Mutations in a minibinder against RlpA

The starting design is a 94-residue, four-helix minibinder that sits against the strands and adjoining loops of the probable endolytic peptidoglycan transglycosylase RlpA from unclassified Bacteroidota. All structures, and every gain, loss or lack of change described here, are computed rather than measured.

Target sequence: MHAQESVVDSVWKPVYCDTGYASFYANKFEGRRTANGERYRKKYFTAAHKTLPFGTFLKVTNPKNYKWVIVRVNDRGPHHKKRIIDLSFKAAKHLGIMRSSGIAKVYIEEVPKISPQQKE

Starting binder sequence: MSKKRKKRRIKIIKEYLDENIEVVEEFKKQPGTPSISFILDSLKILRKYYKNPKKGIKEVGEYGKKQGFTKKMTNQVLYFILSPLVKKLKKADQ

Backbone model:
């Protein structure tokens, strides 16, 4: 058994995770204000989430190809009940979901918060 | 494990780590990103030892200890990085 498999078999779980459908921003949204007051830029790794605090970092994984990105929550939505996240163009492109019907199943989890101050 | 299967796994590990180093570096360059340096450094250590993953994992542990992280924190980062890789390797073996 590989050592990396042993680490994965640990009982660690993220504070937040979810599985559901993602879509991505259309090009026409470039430059529009997001809910946190920023402007949407297709070149950045950002996302809309229904409830997570702005500034939250999420790992988004495409389970079909195991690609992942890190995105920062800077917007609210999606307002569609079956979608859990809307991705920036850059995030969606890297994940390889640009060829789907505009939606794809993803796994999302909060990025671990890492601080040296947690030493003993 | 056959030599062909081991060579395939090593190739998958290398490509996975190369791709994800690029992703994290691009993310880190953006405005409003707090430090994710330990995740990036851990990826680079694993990449350095990609032919011997047990050694890479051990070296991430030693690096985390030197940086003042707990073993639990370091294991969380290893899980974060390695979980998709393990699933990819298992699928490739089918």
């Amino acid at each position: 058994m590989h050592a990396q498999e042993s680490v994965v078999d640990s009982v660690w779980k993220p504070v937040y995770c979810d599985t559901g459908y993602a879509s991505f921003y259309a090009n026409k949204f470039e430059g529009r204000r997001t809910a946190n007051g920023e402007r949407y830029r297709k070149k950045y790794f950002t996302a809309a989430h229904k409830t997570l605090p702005f500034g939250t970092f999420l790992k988004v994984t495409n389970p079909k190809n195991y690609k992942w990105v890190i995105v920062r929550v800077n917007d609210r939505g999606p307002h569609h009940k079956k979608r859990i996240i809307d991705l920036s163009f850059k995030a969606a492109k890297h994940l390889g979901i640009m060829r789907s019907s505009g939606i794809a199943k993803v796994y999302i989890e909060e990025v671990p918060k890492i601080s040296p101050q947690q030493k003993e | 494990m056959s030599k062909k299967r081991k060579k395939r796994r090593i190739k998958i590990i290398k490509e996975y780590l190369d791709e994800n180093i690029e992703v994290v570096e691009e993310f880190k360059k953006q405005p409003g990103t707090p430090s994710i340096s330990f995740i990036l450094d851990s990826l680079k250590i694993l990449r350095k030892y990609y032919k011997n993953p047990k050694k890479g994992i051990k070296e991430v542990g030693e690096y985390g200890k030197k940086q003042g992280f707990t073993k639990k924190m370091t294991n969380q980062v290893l899980y974060f990085i390695l979980s998709p890789l393990v699933k990819k390797l298992k699928k490739a073996d089918q």

Binder helix 1 lays Y16, N20 and V24 against target W68, sets F27 among target F45, F57, I70, V71 and R72, and pairs E19 and E26 with target K67 and K90. On helix 4, F80 contacts target K59, W68, I70, V111 and P112. Binder F38, F69 and M73 gather around target I114 in the C-terminal loop. All mutations are in the binder, and each candidate is built on, and compared with, the best design so far.

1. F27Y/G68I ranks lower than the starting design and is dropped. Y27 keeps target F45, F57 and I70 but loses V71 and R72, while I68 reaches target Q117. The added hydroxyl may fit this largely nonpolar site poorly, although losing a flexible loop glycine could also be responsible.

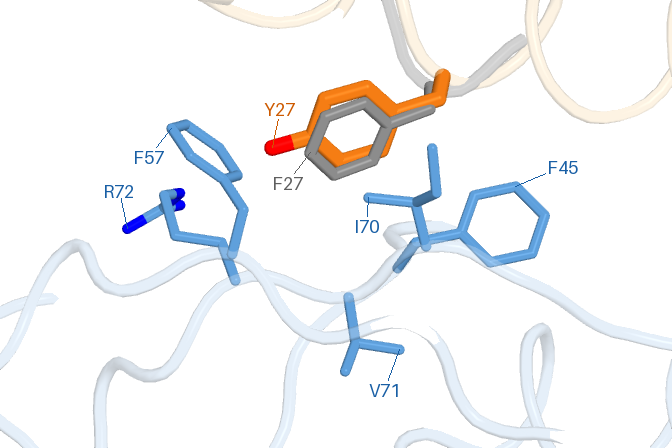
F27Y with target F45, F57, I70, V71 and R72; close-ups show old side chains in gray, new ones in orange and target residues in blue. These views use one predicted model apiece and draw its polar contacts as dashes; the text counts only contacts that most of the models share.

2. P53F/Q76M is predicted to bind more tightly and becomes the best design so far. F53 lies against target Q4, as the proline did. On helix 4, M76 retains target W12 and adds P112, nonpolar neighbors that plausibly suit methionine better than glutamine. Binder G68 and T70 also engage target Q117. Neither mutation can be credited alone.

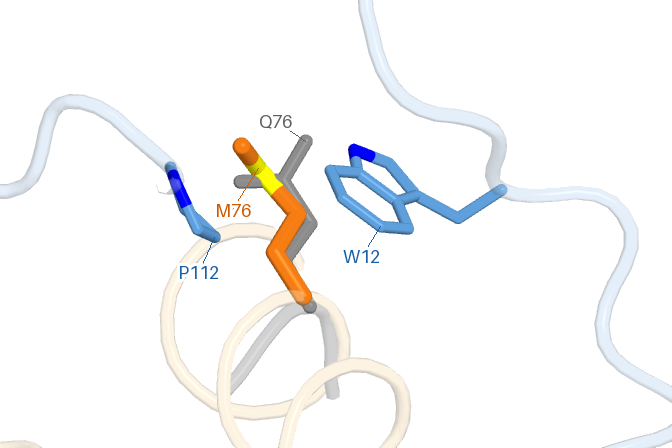
Q76M with target W12 and P112.

3. With V23T/M73Q the modelled interaction gets stronger, and both mutations are carried forward. T23, similar in size to valine, touches target H94 as well as V69. Q73 stays against target I114 and adds a hydrogen bond to the backbone of target S115, which methionine did not make. Either change could account for the gain.

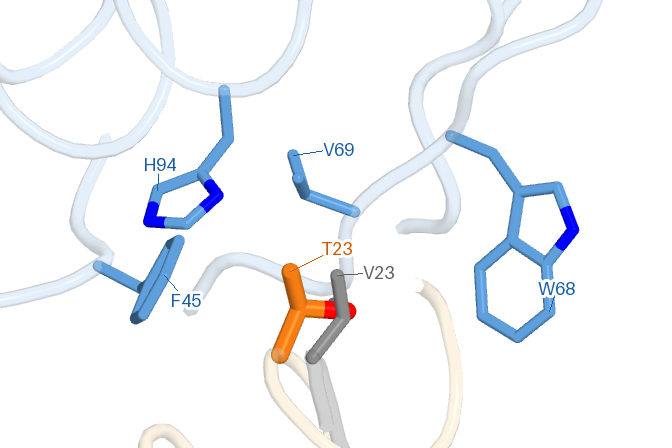
V23T with target F45, W68, V69 and H94.

4. Y16E/E19G ranks about the same and is not kept. On helix 1, position 16 gives up its packing and hydrogen bond with target W68, and position 19 loses its salt bridge to target K67. E16 takes over that bridge, which may offset the losses.

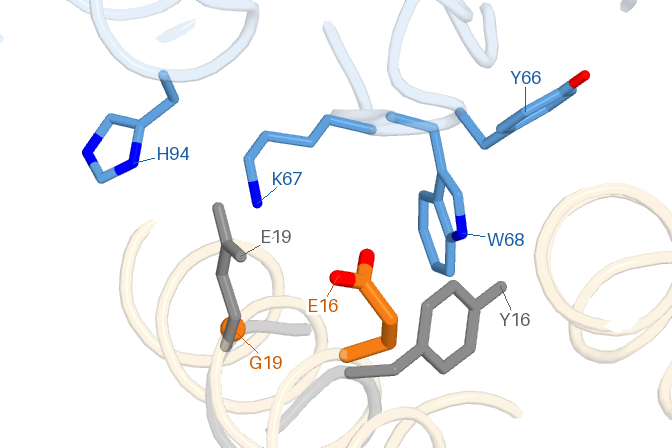
Y16E/E19G with target Y66, K67, W68 and H94.

5. K72E leaves predicted binding essentially unchanged and is set aside. Neither residue makes a lasting target contact from this helix 4 position, which probably explains why charge reversal is tolerated.

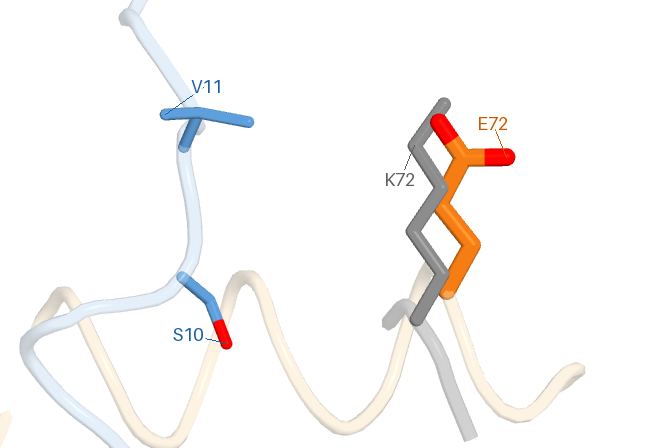
K72E with target S10 and V11.

6. P34E/K72E ranks level with the best design so far, which stands. In helix 2, position 34 loses target P116, the proline's partner at this stage, and S35 loses hydrogen bonds to the backbone of target P112 and I114. E72 again has no stable partner. The contacts do not explain why these losses cost so little.

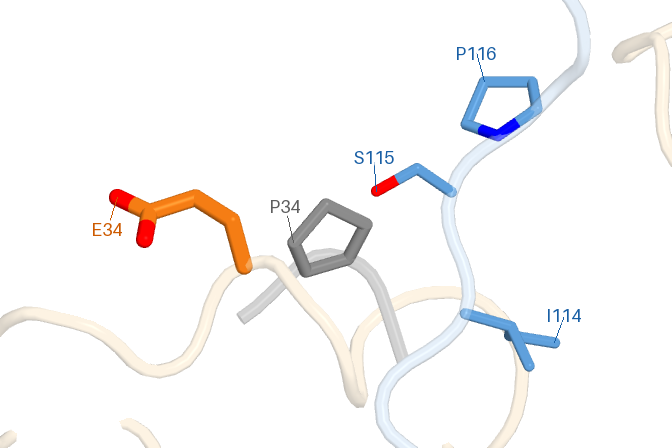
P34E with target I114, S115 and P116.

7. Q67R/K88R is predicted to destabilize the complex and is discarded. Position 67 still only grazes target P116, while R88 stays on target Y66 and adds a hydrogen bond to its backbone. Binder Q30 gains contacts too, but losses elsewhere may outweigh them: the E19 salt bridge, P34 packing and the S35 bond to target P112.

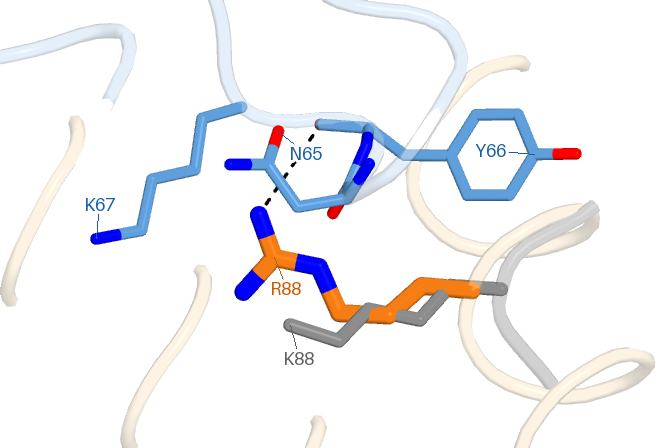
K88R with target N65, Y66 and K67.

8. T23Y/K72F ranks far lower and is rejected. Y23 adds contacts with target F45, W68 and the I70 backbone, and F72 reaches target W12. However, binder Y16 no longer rests against target W68, and F27 loses target V71 and R72. A bulky ring at position 23 may crowd helix 1 out of place, though its effect is not separated from that of F72.

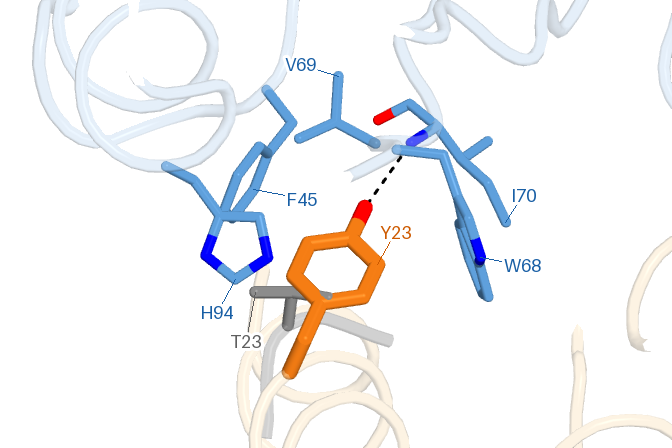
T23Y with target F45, W68, V69, I70 and H94.

9. E19L/F80L is predicted to bind more weakly and is not retained. L19 touches target K67 without the salt bridge. L80 keeps its backbone hydrogen bond to target K59 and picks up target E109, but loses target W68, I70 and V111. Since candidate 4 tolerates losing E19, albeit with a replacement bridge, the missing ring is the likelier cause.

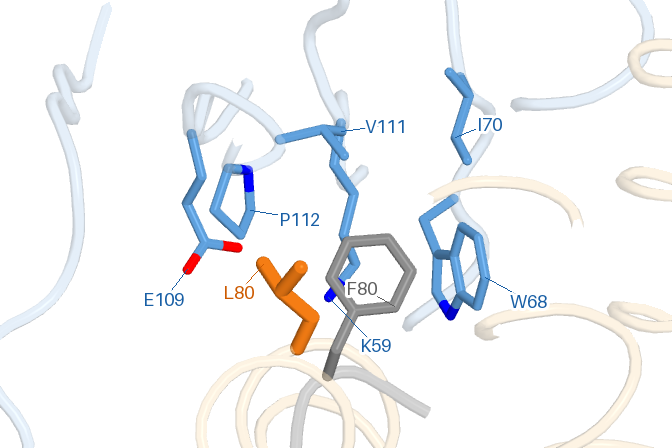
F80L with target K59, W68, I70, E109, V111 and P112.

10. K72R/K91L makes no appreciable difference to the ranking and is left out. R72 finds no regular partner. Near the end of helix 4, L91 leans on target Y66, presumably much as the hydrocarbon portion of lysine did.

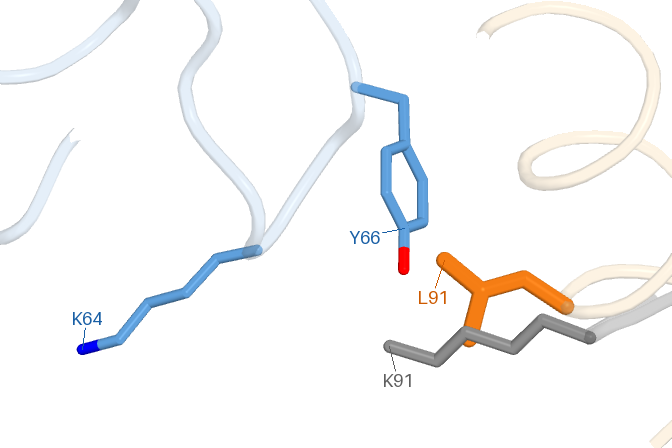
K91L with target K64 and Y66.

11. P31N is predicted to stabilize the complex and joins the best design so far. The proline, in the loop after helix 1, has no persistent target contact by this point. Asparagine lies against target F57 and hydrogen-bonds to target R72, and neighboring Q30 gains target Y44. This single mutation suggests that a hydrogen-bond acceptor near the arginine is useful.

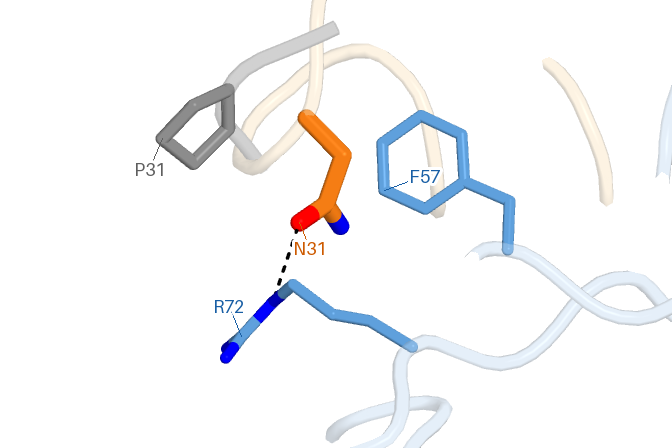
P31N with target F57 and R72.

12. For P84W the modelled interaction is about as strong as before, so proline stays. The large ring on helix 4 trades target K59 and W68 for T61, P63, Y66 and Y107, while binder Y79 loses target W12. Gains and losses appear to cancel.

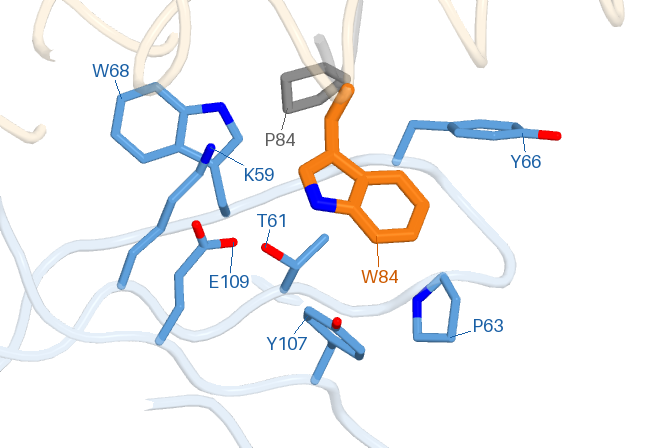
P84W with target K59, T61, P63, Y66, W68, Y107 and E109.

13. E19I/F69Y has little effect on predicted binding and is not adopted. I19 loses target K67 with no replacement bridge, suggesting that this charge pair is dispensable. In the loop before helix 4, Y69 covers target I114, S115 and P116 just as phenylalanine does.

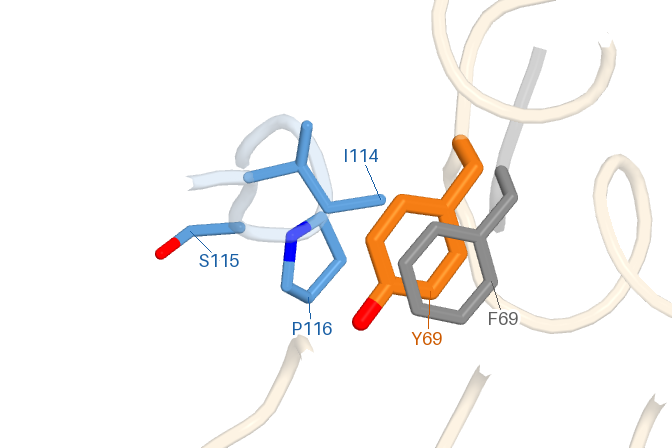
F69Y with target I114, S115 and P116.

14. E26R ranks about the same, and glutamate is retained. The mutation removes helix 1 packing against target F45 and turns the salt bridge with target K90 into a close approach of like charges. The contacts would suggest a penalty and do not explain its absence.

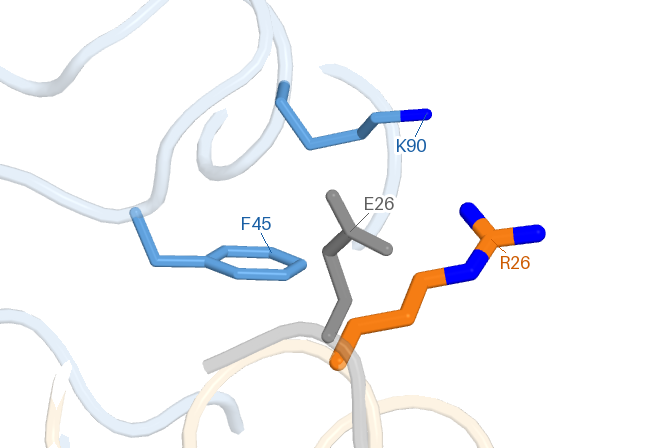
E26R with target F45 and K90.

15. The modelled interaction gets weaker with F27T/I39E, and both are dropped. T27 keeps target F57 and I70, bonding to the latter's backbone, but no longer reaches target F45, V71 or R72. E39 brings a charge to the edge of nonpolar target I70, V111 and P112, and binder F80 loses target W68. Both the smaller side chain and the unpaired charge could contribute.

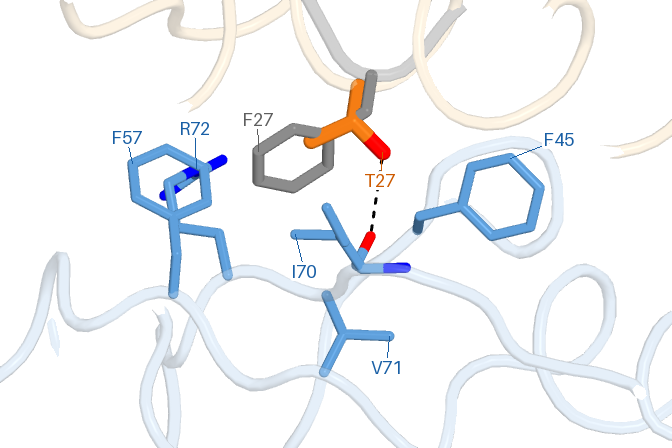
F27T with target F45, F57, I70, V71 and R72.

16. E26G/I39V is predicted to be roughly neutral and is not carried forward. Glycine forfeits the bridge to target K90, again implying that it adds little. V39 keeps this helix 2 position nonpolar and loses only a glancing contact with target V111.

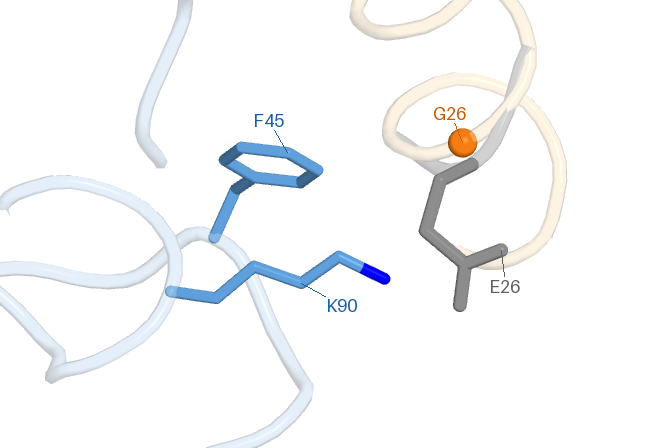
E26G with target F45 and K90.

17. E19L/F69M ranks alongside the best design so far without replacing it. L19 again lacks the salt bridge, and M69 holds target I114 but releases S115 and P116. Tolerance of E19L here points further toward F80L as the liability in candidate 9.

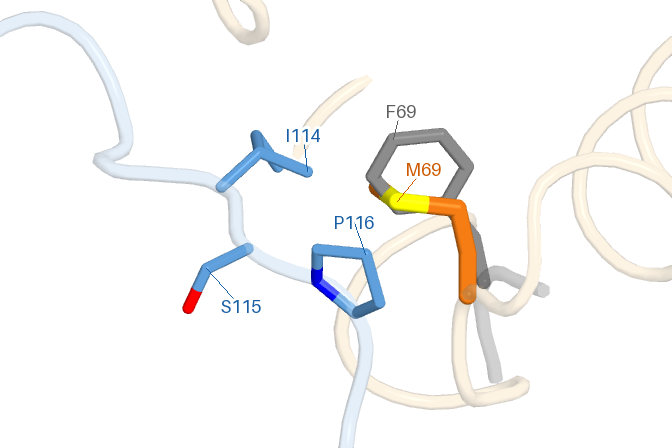
F69M with target I114, S115 and P116.

18. With N31D/P34Y, predicted binding is much the same, and neither mutation is kept. D31 stays against target F57 and forms a salt bridge with target R72, while Y34 spans target S115 and P116. A charged partner for the arginine offers no evident advantage in this pairing.

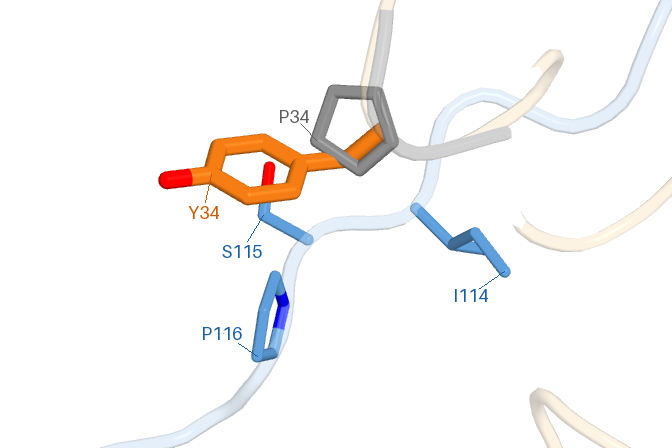
P34Y with target I114, S115 and P116.

The best design overall is candidate 11, which carries V23T/P31N/P53F/M73Q/Q76M. It ranks far higher than the starting design, and its interface is predicted with confidence.

Final binder sequence: MSKKRKKRRIKIIKEYLDENIETVEEFKKQNGTPSISFILDSLKILRKYYKNFKKGIKEVGEYGKKQGFTKKQTNMVLYFILSPLVKKLKKADQ

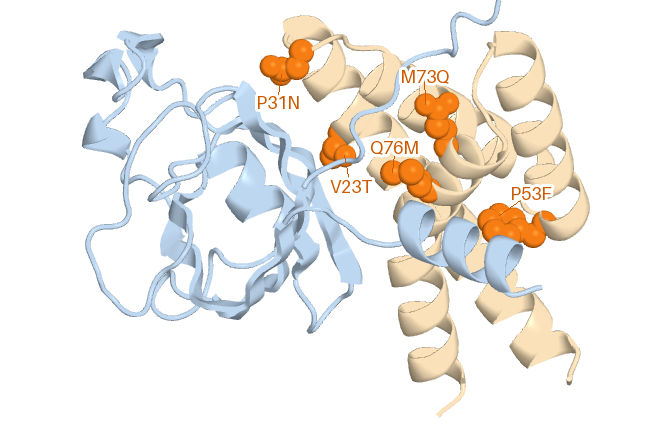
The final complex, with the target in pale blue, the binder in pale orange and side chains that differ from the start as orange spheres.

The predictions favor a binder that sets two phenylalanines, F27 and F80, on the nonpolar surface formed by target F45, F57, W68 and I70. Every candidate that replaces either ranks lower, although each also carries a second mutation. Beside this core, they favor a hydrogen-bond acceptor at binder position 31 facing target R72. Along the target's C-terminal loop, the preferred design has nonpolar M76 against target P112 and I114, and Q73 bonded to the backbone of target S115. These arrive with F53 and the small T23, respectively, so the evidence supports the pairs rather than individual residues.

The predictions argue against a bulky ring at binder position 23, a charge at 39 and arginines at 67 and 88, all inferred from double mutations. Binder positions 19, 26, 34, 69, 84 and 91 accept the substitutions tried without evident benefit, as does 72 with either charge. Extra contacts and salt bridges alone do not assure tighter predicted binding; the favored additions are those that leave both phenylalanines seated.